# Designing a minibinder for a leucine-rich repeat surface

Exposed tryptophans set among charged and polar residues pose a chemical problem: a binder has to cover the rings without leaving nearby charges stripped of water and unpaired. The loops of a BspA family leucine-rich repeat surface protein from Cylindrotheca closterium present such a site. All structures and binding effects described here are computed predictions, not laboratory measurements.

Target sequence: MEDLLSYSPTFNEDISNWDVSSVTTMRSMFWGAELFNQDLSSWDVSSVTSMRSMFNSASAFDQDLTSWDVSSVTTTRSMFAEASSFNGDLSSWDVSSVTEMTWMFWLAESFNGDLSSWDVSSVTDMSAIFHEAASFNQNLCAWGLRIPNNADVSIPFVETNCLSTSQPNLTGTPPGPFCHVC

Starting 68-residue minibinder: DEYERRRRKYEKVKRKMEKLAKKVEAAGGPTDEDRKEFFRLLREAFRLVPLTDEDDKLLDKVQELIKQ

Predicted structure:
């Protein structure tokens, strides 16, 4: 499925009946699909290991993904970058296998999902994860107890709606800030 | 054909990224304008092509320089 609907700016067909159960990568599948906004909740994504750039610049996309089993995913790098309408609830996602979240919500201007429950203990890079996510304001202080001390957490909250946009200090007592003062 | 046109435009963006990296290294660190320029170039790149693993290596390197 890599790049399958990549740069299909007028594509908006109902593909809910596609069988994706054996797909291992959805890298850039909807990259630049500017009108795409179809219900994908029926998709079995449990075999997917890469969702890198999957909805990058999919500016109309805003669908419910709570049913997705993402437990095999190892990268969400730029997955929702410039997905300016997306505001789905991702709190139920098991992200414990994810190692890279670089730019995941960069310029995701409508996103304000509560991700405080995410197990980010395998993440080695989440640099700029919410950079310019202008609506984002969630208390992520629980992440400070989980993120590896050597992970790259640079500039995650710049130009967000966070109560504190300051750079997290992973070795602080308590670690933080994480969008809020901890 | 259209993909190839966008890829050629991306090569121009790539050269600007390399130039930004050299500027930041020669100056001994980034300015706020260098950080803004990186994200401006990144936005342009993300709208031209789906990036490859080699593109990621360049972009990660430049981000590392500008985030100081």
């Amino acid at each position: 499925m890599e790049d399958l609907l990549s740069y299909s700016p007028t594509f908006n067909e109902d593909i809910s009946n596609w069988d994706v159960s054996s797909v291992t990568t959805m890298r850039s599948m909807f990259w630049g699909a500017e009108l795409f906004n179809q219900d994908l909740s029926s998709w079995d994504v449990s075999s997917v290991t890469s969702m890198r750039s999957m909805f990058n610049s999919a500016s109309a996309f805003d669908q419910d993904l709570t049913s997705w089993d993402v437990s095999s995913v190892t990268t969400t790098r730029s997955m929702f970058a410039e997905a300016s309408s997306f505001n789905g609830d991702l709190s139920s996602w098991d992200v414990s296998s994810v190692t890279e979240m670089t730019w995941m919500f960069w310029l995701a201007e409508s996103f304000n999902g509560d991700l405080s429950s995410w197990d980010v203990s395998s993440v080695t890079d989440m640099s700029a994860i919410f950079h310019e996510a202008a609506s984002f304001n969630q208390n992520l202080c629980a992440w400070g107890l989980r993120i590896p001390n050597n992970a790259d957490v640079s500039i995650p909250f710049v130009e967000t709606n966070c109560l504190s946009t300051s750079q997290p200090n992973l070795t602080g007592t308590p670690p933080g800030p994480f969008c809020h003062v901890c | 054909d259209e993909y190839e046109r966008r890829r050629r435009k991306y090569e121009k963006v790539k050269r600007k990224m390399e130039k930004l990296a050299k500027k930041v290294e020669a100056a001994g660190g980034p300015t706020d304008e260098d950080r803004k320029e990186f994200f401006r170039l990144l936005r342009e790149a993300f709208r031209l092509v789906p990036l490859t693993d080699e593109d990621d290596k360049l972009l990660d390197k430049v981000q590392e320089l500008i985030k100081q």

Each candidate is built from, and compared with, the best design so far, called the baseline. Mutations always belong to the binder.

## 1. F46M/D56E

With F46M/D56E, predicted binding is improved. In helix 2, methionine keeps phenylalanine's packing against target W103 and W106 and its backbone hydrogen bond to target W31, but gives up target N56, S78 and A81. In helix 3, the longer E56 retains salt bridges to target R52 and R77, adds one to R27 and now lies against R52. Flexibility or extra reach may help, but neither mutation is tested alone. Both enter the baseline.

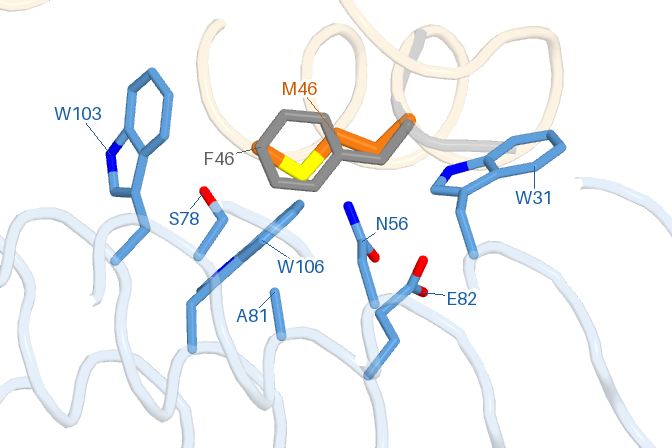
F46M near target W31, N56, W103 and W106, with the old side chain gray, the new one orange and target residues blue. Each close-up shows one of several predicted models, with close polar atoms joined by dashes; the discussion ignores those that don't recur across predictions.

## 2. F39K/L51Q/K67D

Predicted affinity decreases sharply for F39K/L51Q/K67D, and the binder can no longer be placed reliably. In the baseline, F39 of helix 2 covers target W106, A128, H131 and I155. Loop residue L51 makes a backbone hydrogen bond to target R27, and K67 of helix 3 pairs with target D152. A charge on a largely nonpolar patch and an acid facing another acid are both plausible causes.

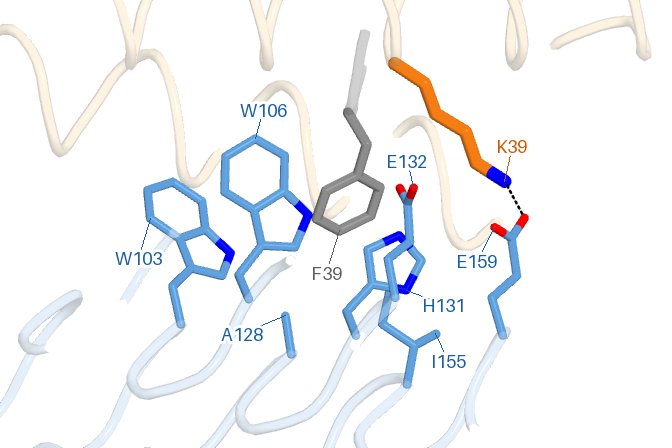
F39K beside target W106, A128, H131 and I155.

## 3. Q63W

Q63W is predicted to boost binding. This helix 3 glutamine rests on target W103 and hydrogen-bonds to it and to target S127. Tryptophan keeps the S127 bond while spreading across target W103, S127, A128 and I155, probably burying more nonpolar surface. Elsewhere, binder F38 meets target W103, and binder Y3 and P50 meet target Y7. W63 is carried forward.

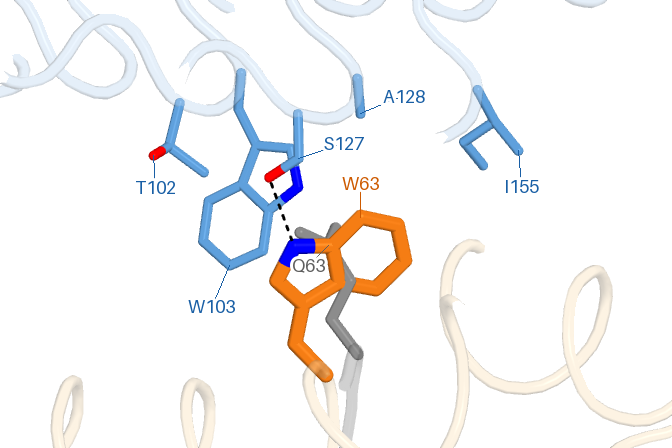
Q63W among target W103, S127, A128 and I155.

## 4. K67Q

Computed binding goes down with K67Q. Glutamine hydrogen-bonds to target D152 and S154 but cannot reproduce lysine's salt bridge to D152. Binder D60 also ends up near target E100, a like charge. A neutral polar group seems a poor substitute for a positive charge here.

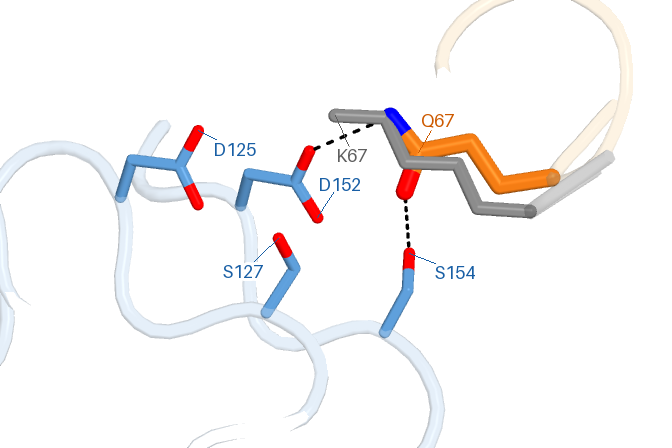
K67Q beside target D152 and S154.

## 5. Y3R/M46F/W63Y

Y3R/M46F/W63Y is predicted to impair binding. Position 3, in helix 1, still touches target Y7, and F46 recovers target N56, S78 and A81. Y63 keeps the hydrogen bond to target S127 but no longer reaches A128 or I155. The smaller ring may be responsible, though its effect is not isolated.

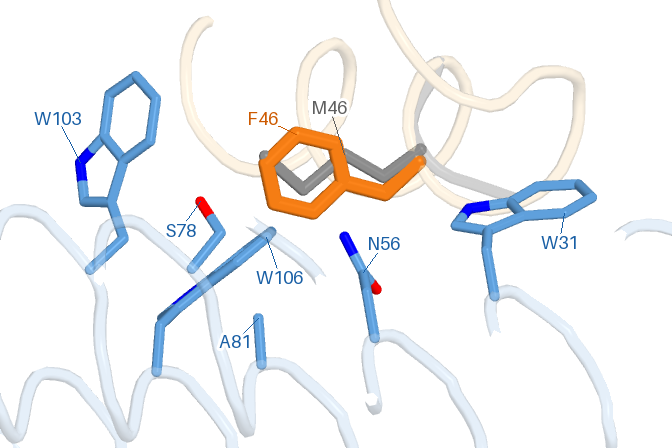
M46F among target N56, S78, A81, W103 and W106.

## 6. Y3S/R6N/F39V

For Y3S/R6N/F39V, predicted binding is greatly reduced. In helix 1, S3 maintains contact with target Y7, whereas N6 only grazes it. V39 merely brushes the patch around target W106 and H131 that phenylalanine covers, and binder R43 loses its salt bridge to target E82. Valine is probably too short, although the other mutations may contribute.

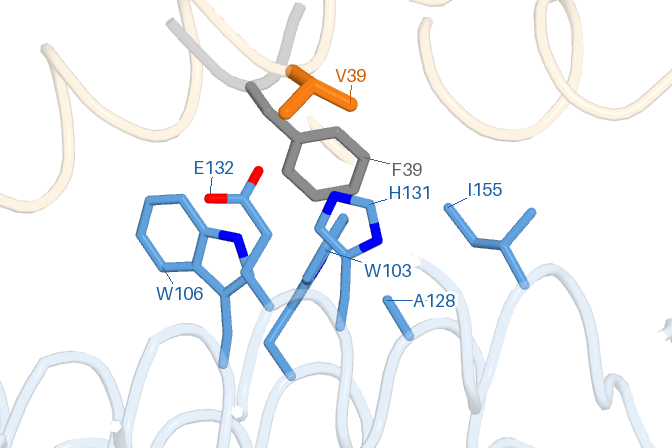
F39V facing target W106, H131, E132 and I155.

## 7. Y3F/R35W/E56D

Predicted affinity decreases with Y3F/R35W/E56D. F3 still contacts target Y7, and W35 in helix 2 reaches target I155, where arginine has no lasting partner. D56 preserves the salt bridges to target R27, R52 and R77 but stops packing against R52. Any advantage of glutamate may therefore lie in packing rather than charge pairing. Binder W63 also loses target A128, leaving the cause unresolved.

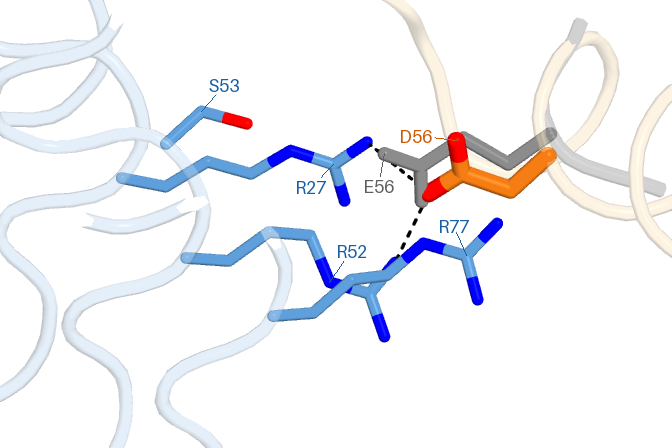
E56D near target R27, R52 and R77.

## 8. D60E

With D60E, computed binding goes down. The helix 3 aspartate forms a salt bridge to target R77, while glutamate hardly engages it. Binder E56 also stops packing against that arginine. Since the charge is the same, the extra methylene probably misplaces the carboxylate.

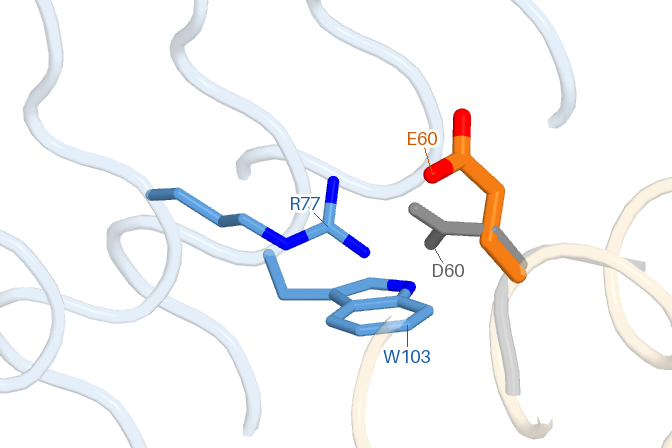
D60E beside target R77 and W103.

## 9. R6I/K67Y

R6I/K67Y is predicted to diminish binding. Binder positions 3 and 6 both lose target Y7. Y67 settles against target I155, giving up lysine's salt bridge to D152, and binder W63 slips off target W103 and A128. The missing charge is a likely contributor, consistent with K67Q.

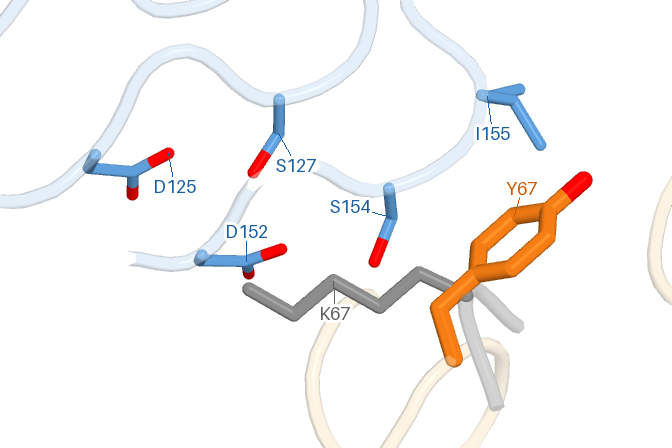
K67Y near target D152, S154 and I155.

## 10. F38V

F38V causes a large decrease in predicted affinity. From helix 2, phenylalanine reaches target W103, whereas valine makes no sustained target contact. A regained salt bridge between binder D53 and target R52 does not compensate. Lost aromatic packing is a likely cause, and β-branched valine may also weaken the helix.

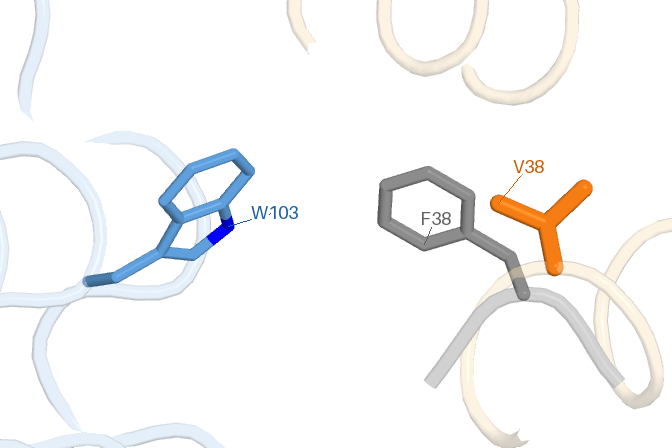
F38V opposite target W103.

## 11. L42Y

Predicted binding is reduced by L42Y. Like leucine, this helix 2 tyrosine contacts target W103 and W106, and it adds a hydrogen bond to target R77. However, binder M46 loses target W103, and binder Y3 and P50 lose target Y7. The bulkier ring may disturb the surrounding fit.

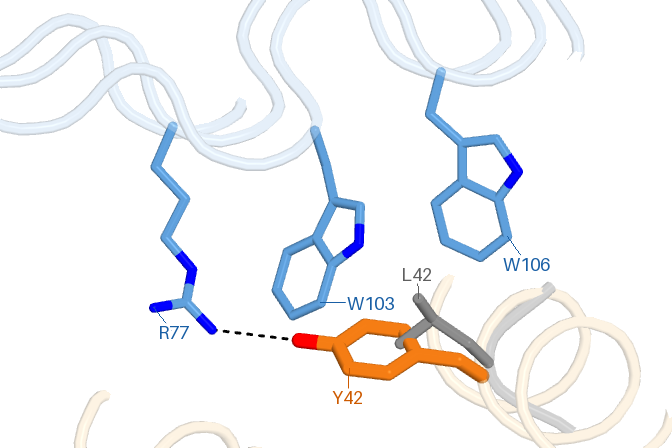
L42Y with target R77, W103 and W106.

## 12. W63R

Computed binding goes down steeply with W63R. Arginine keeps the hydrogen bond to target S127 and gains a salt bridge to target D125, but it abandons A128 and I155 and approaches the target's positive R77. Binder F38 also loses target W103. Repulsion and lost nonpolar coverage probably outweigh the new ion pair.

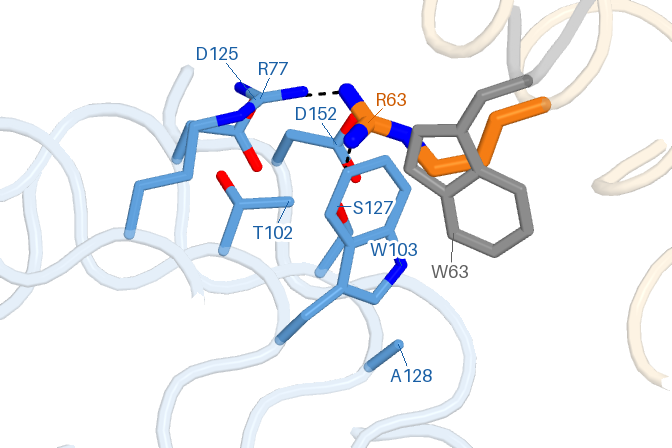
W63R among target R77, W103, D125 and S127.

## 13. R47H/L51F

R47H/L51F is predicted to impair binding. In helix 2, the mostly neutral histidine replaces arginine's salt bridge to target E82 with a hydrogen bond and packing. F51 preserves the backbone bond to target R27, while binder M46 loses target W103. Weaker charge pairing may matter, but the mutations' effects cannot be separated.

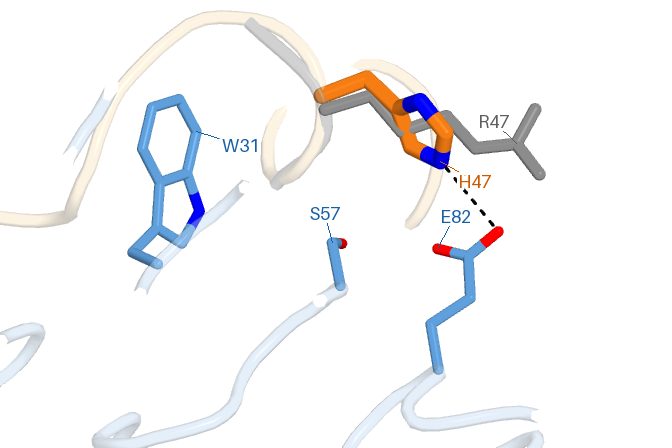
R47H near target W31, S57 and E82.

## 14. R47K/L51G/W63Y

Predicted affinity decreases greatly for R47K/L51G/W63Y. K47 keeps the salt bridge to target E82, but G51 loses the backbone bond to target R27, and Y63 again misses target A128 and I155. Binder E56 also disengages from target R77. Glycine may loosen the loop leading into helix 3, compounding the smaller ring's effect.

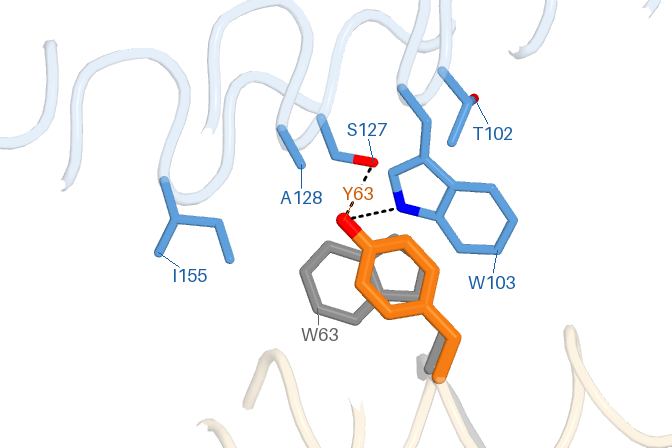
W63Y beside target W103, S127, A128 and I155.

## 15. K19A/D32L/L59I

Computed binding goes up with K19A/D32L/L59I. Position 19 in helix 1 and position 32 in helix 2 have no persistent target contact before or after. In helix 3, I59 rests against target W103, a contact that leucine makes in the starting design but lacks in the baseline. Isoleucine's shape may suit the ring, although the other mutations could act through the binder's fold. All three are kept.

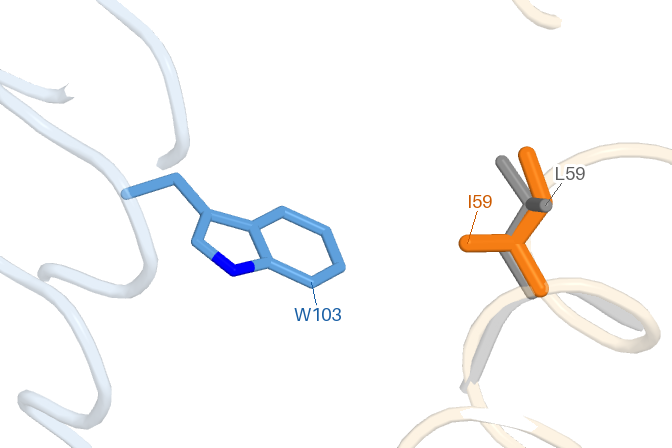
L59I next to target W103.

## 16. F39Y

F39Y is predicted to diminish binding. Tyrosine touches target W106, H131 and I155 just as phenylalanine does, so its own contacts do not explain the result. Binder M46 loses target W103, which may reflect a shift to accommodate the hydroxyl.

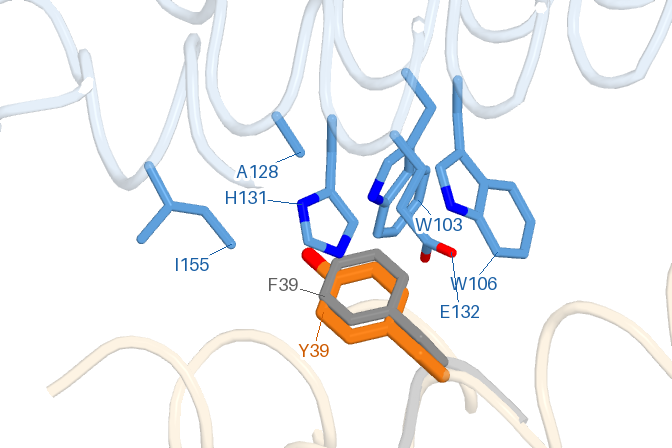
F39Y among target W103, W106, H131 and I155.

## The resulting design

Candidate 15 is the best overall, with predicted binding greatly improved over the start and a confidently modelled interface. It carries K19A/D32L/F46M/D56E/L59I/Q63W.

Final sequence: DEYERRRRKYEKVKRKMEALAKKVEAAGGPTLEDRKEFFRLLREAMRLVPLTDEDEKLIDKVWELIKQ

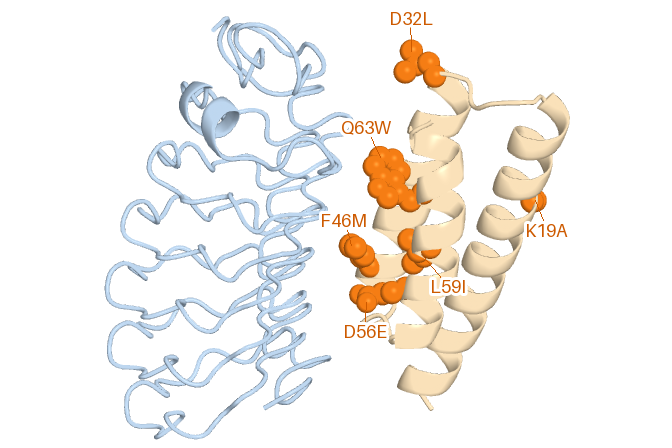
The final complex, with the target pale blue, the binder pale orange and side chains that differ from the start as orange spheres.

## What this target wants

The predictions favor close nonpolar coverage of target W103, W106 and I155. Single mutations support phenylalanine at binder positions 38 and 39, leucine at 42 and tryptophan at 63, whose broad ring also hydrogen-bonds to target S127. Binder M46 and I59 complete this surface, though their support comes only from combined mutations.

Around it, the predictions favor complementary charges of suitable length. Binder D53, E56 and D60 face the target's cluster of R27, R52 and R77, binder R43 and R47 face target E82, and binder K67 faces target D152. Binder Y3, R6 and P50 cover target Y7, while the L51 backbone holds target R27.

The changes to avoid are shrinking the central aromatics, putting tyrosine at 39 or 42, placing arginine at 63, lengthening D60, neutralizing K67 and possibly introducing glycine at 51. In these models, a new hydrogen bond or salt bridge often fails to repay the packing lost with it.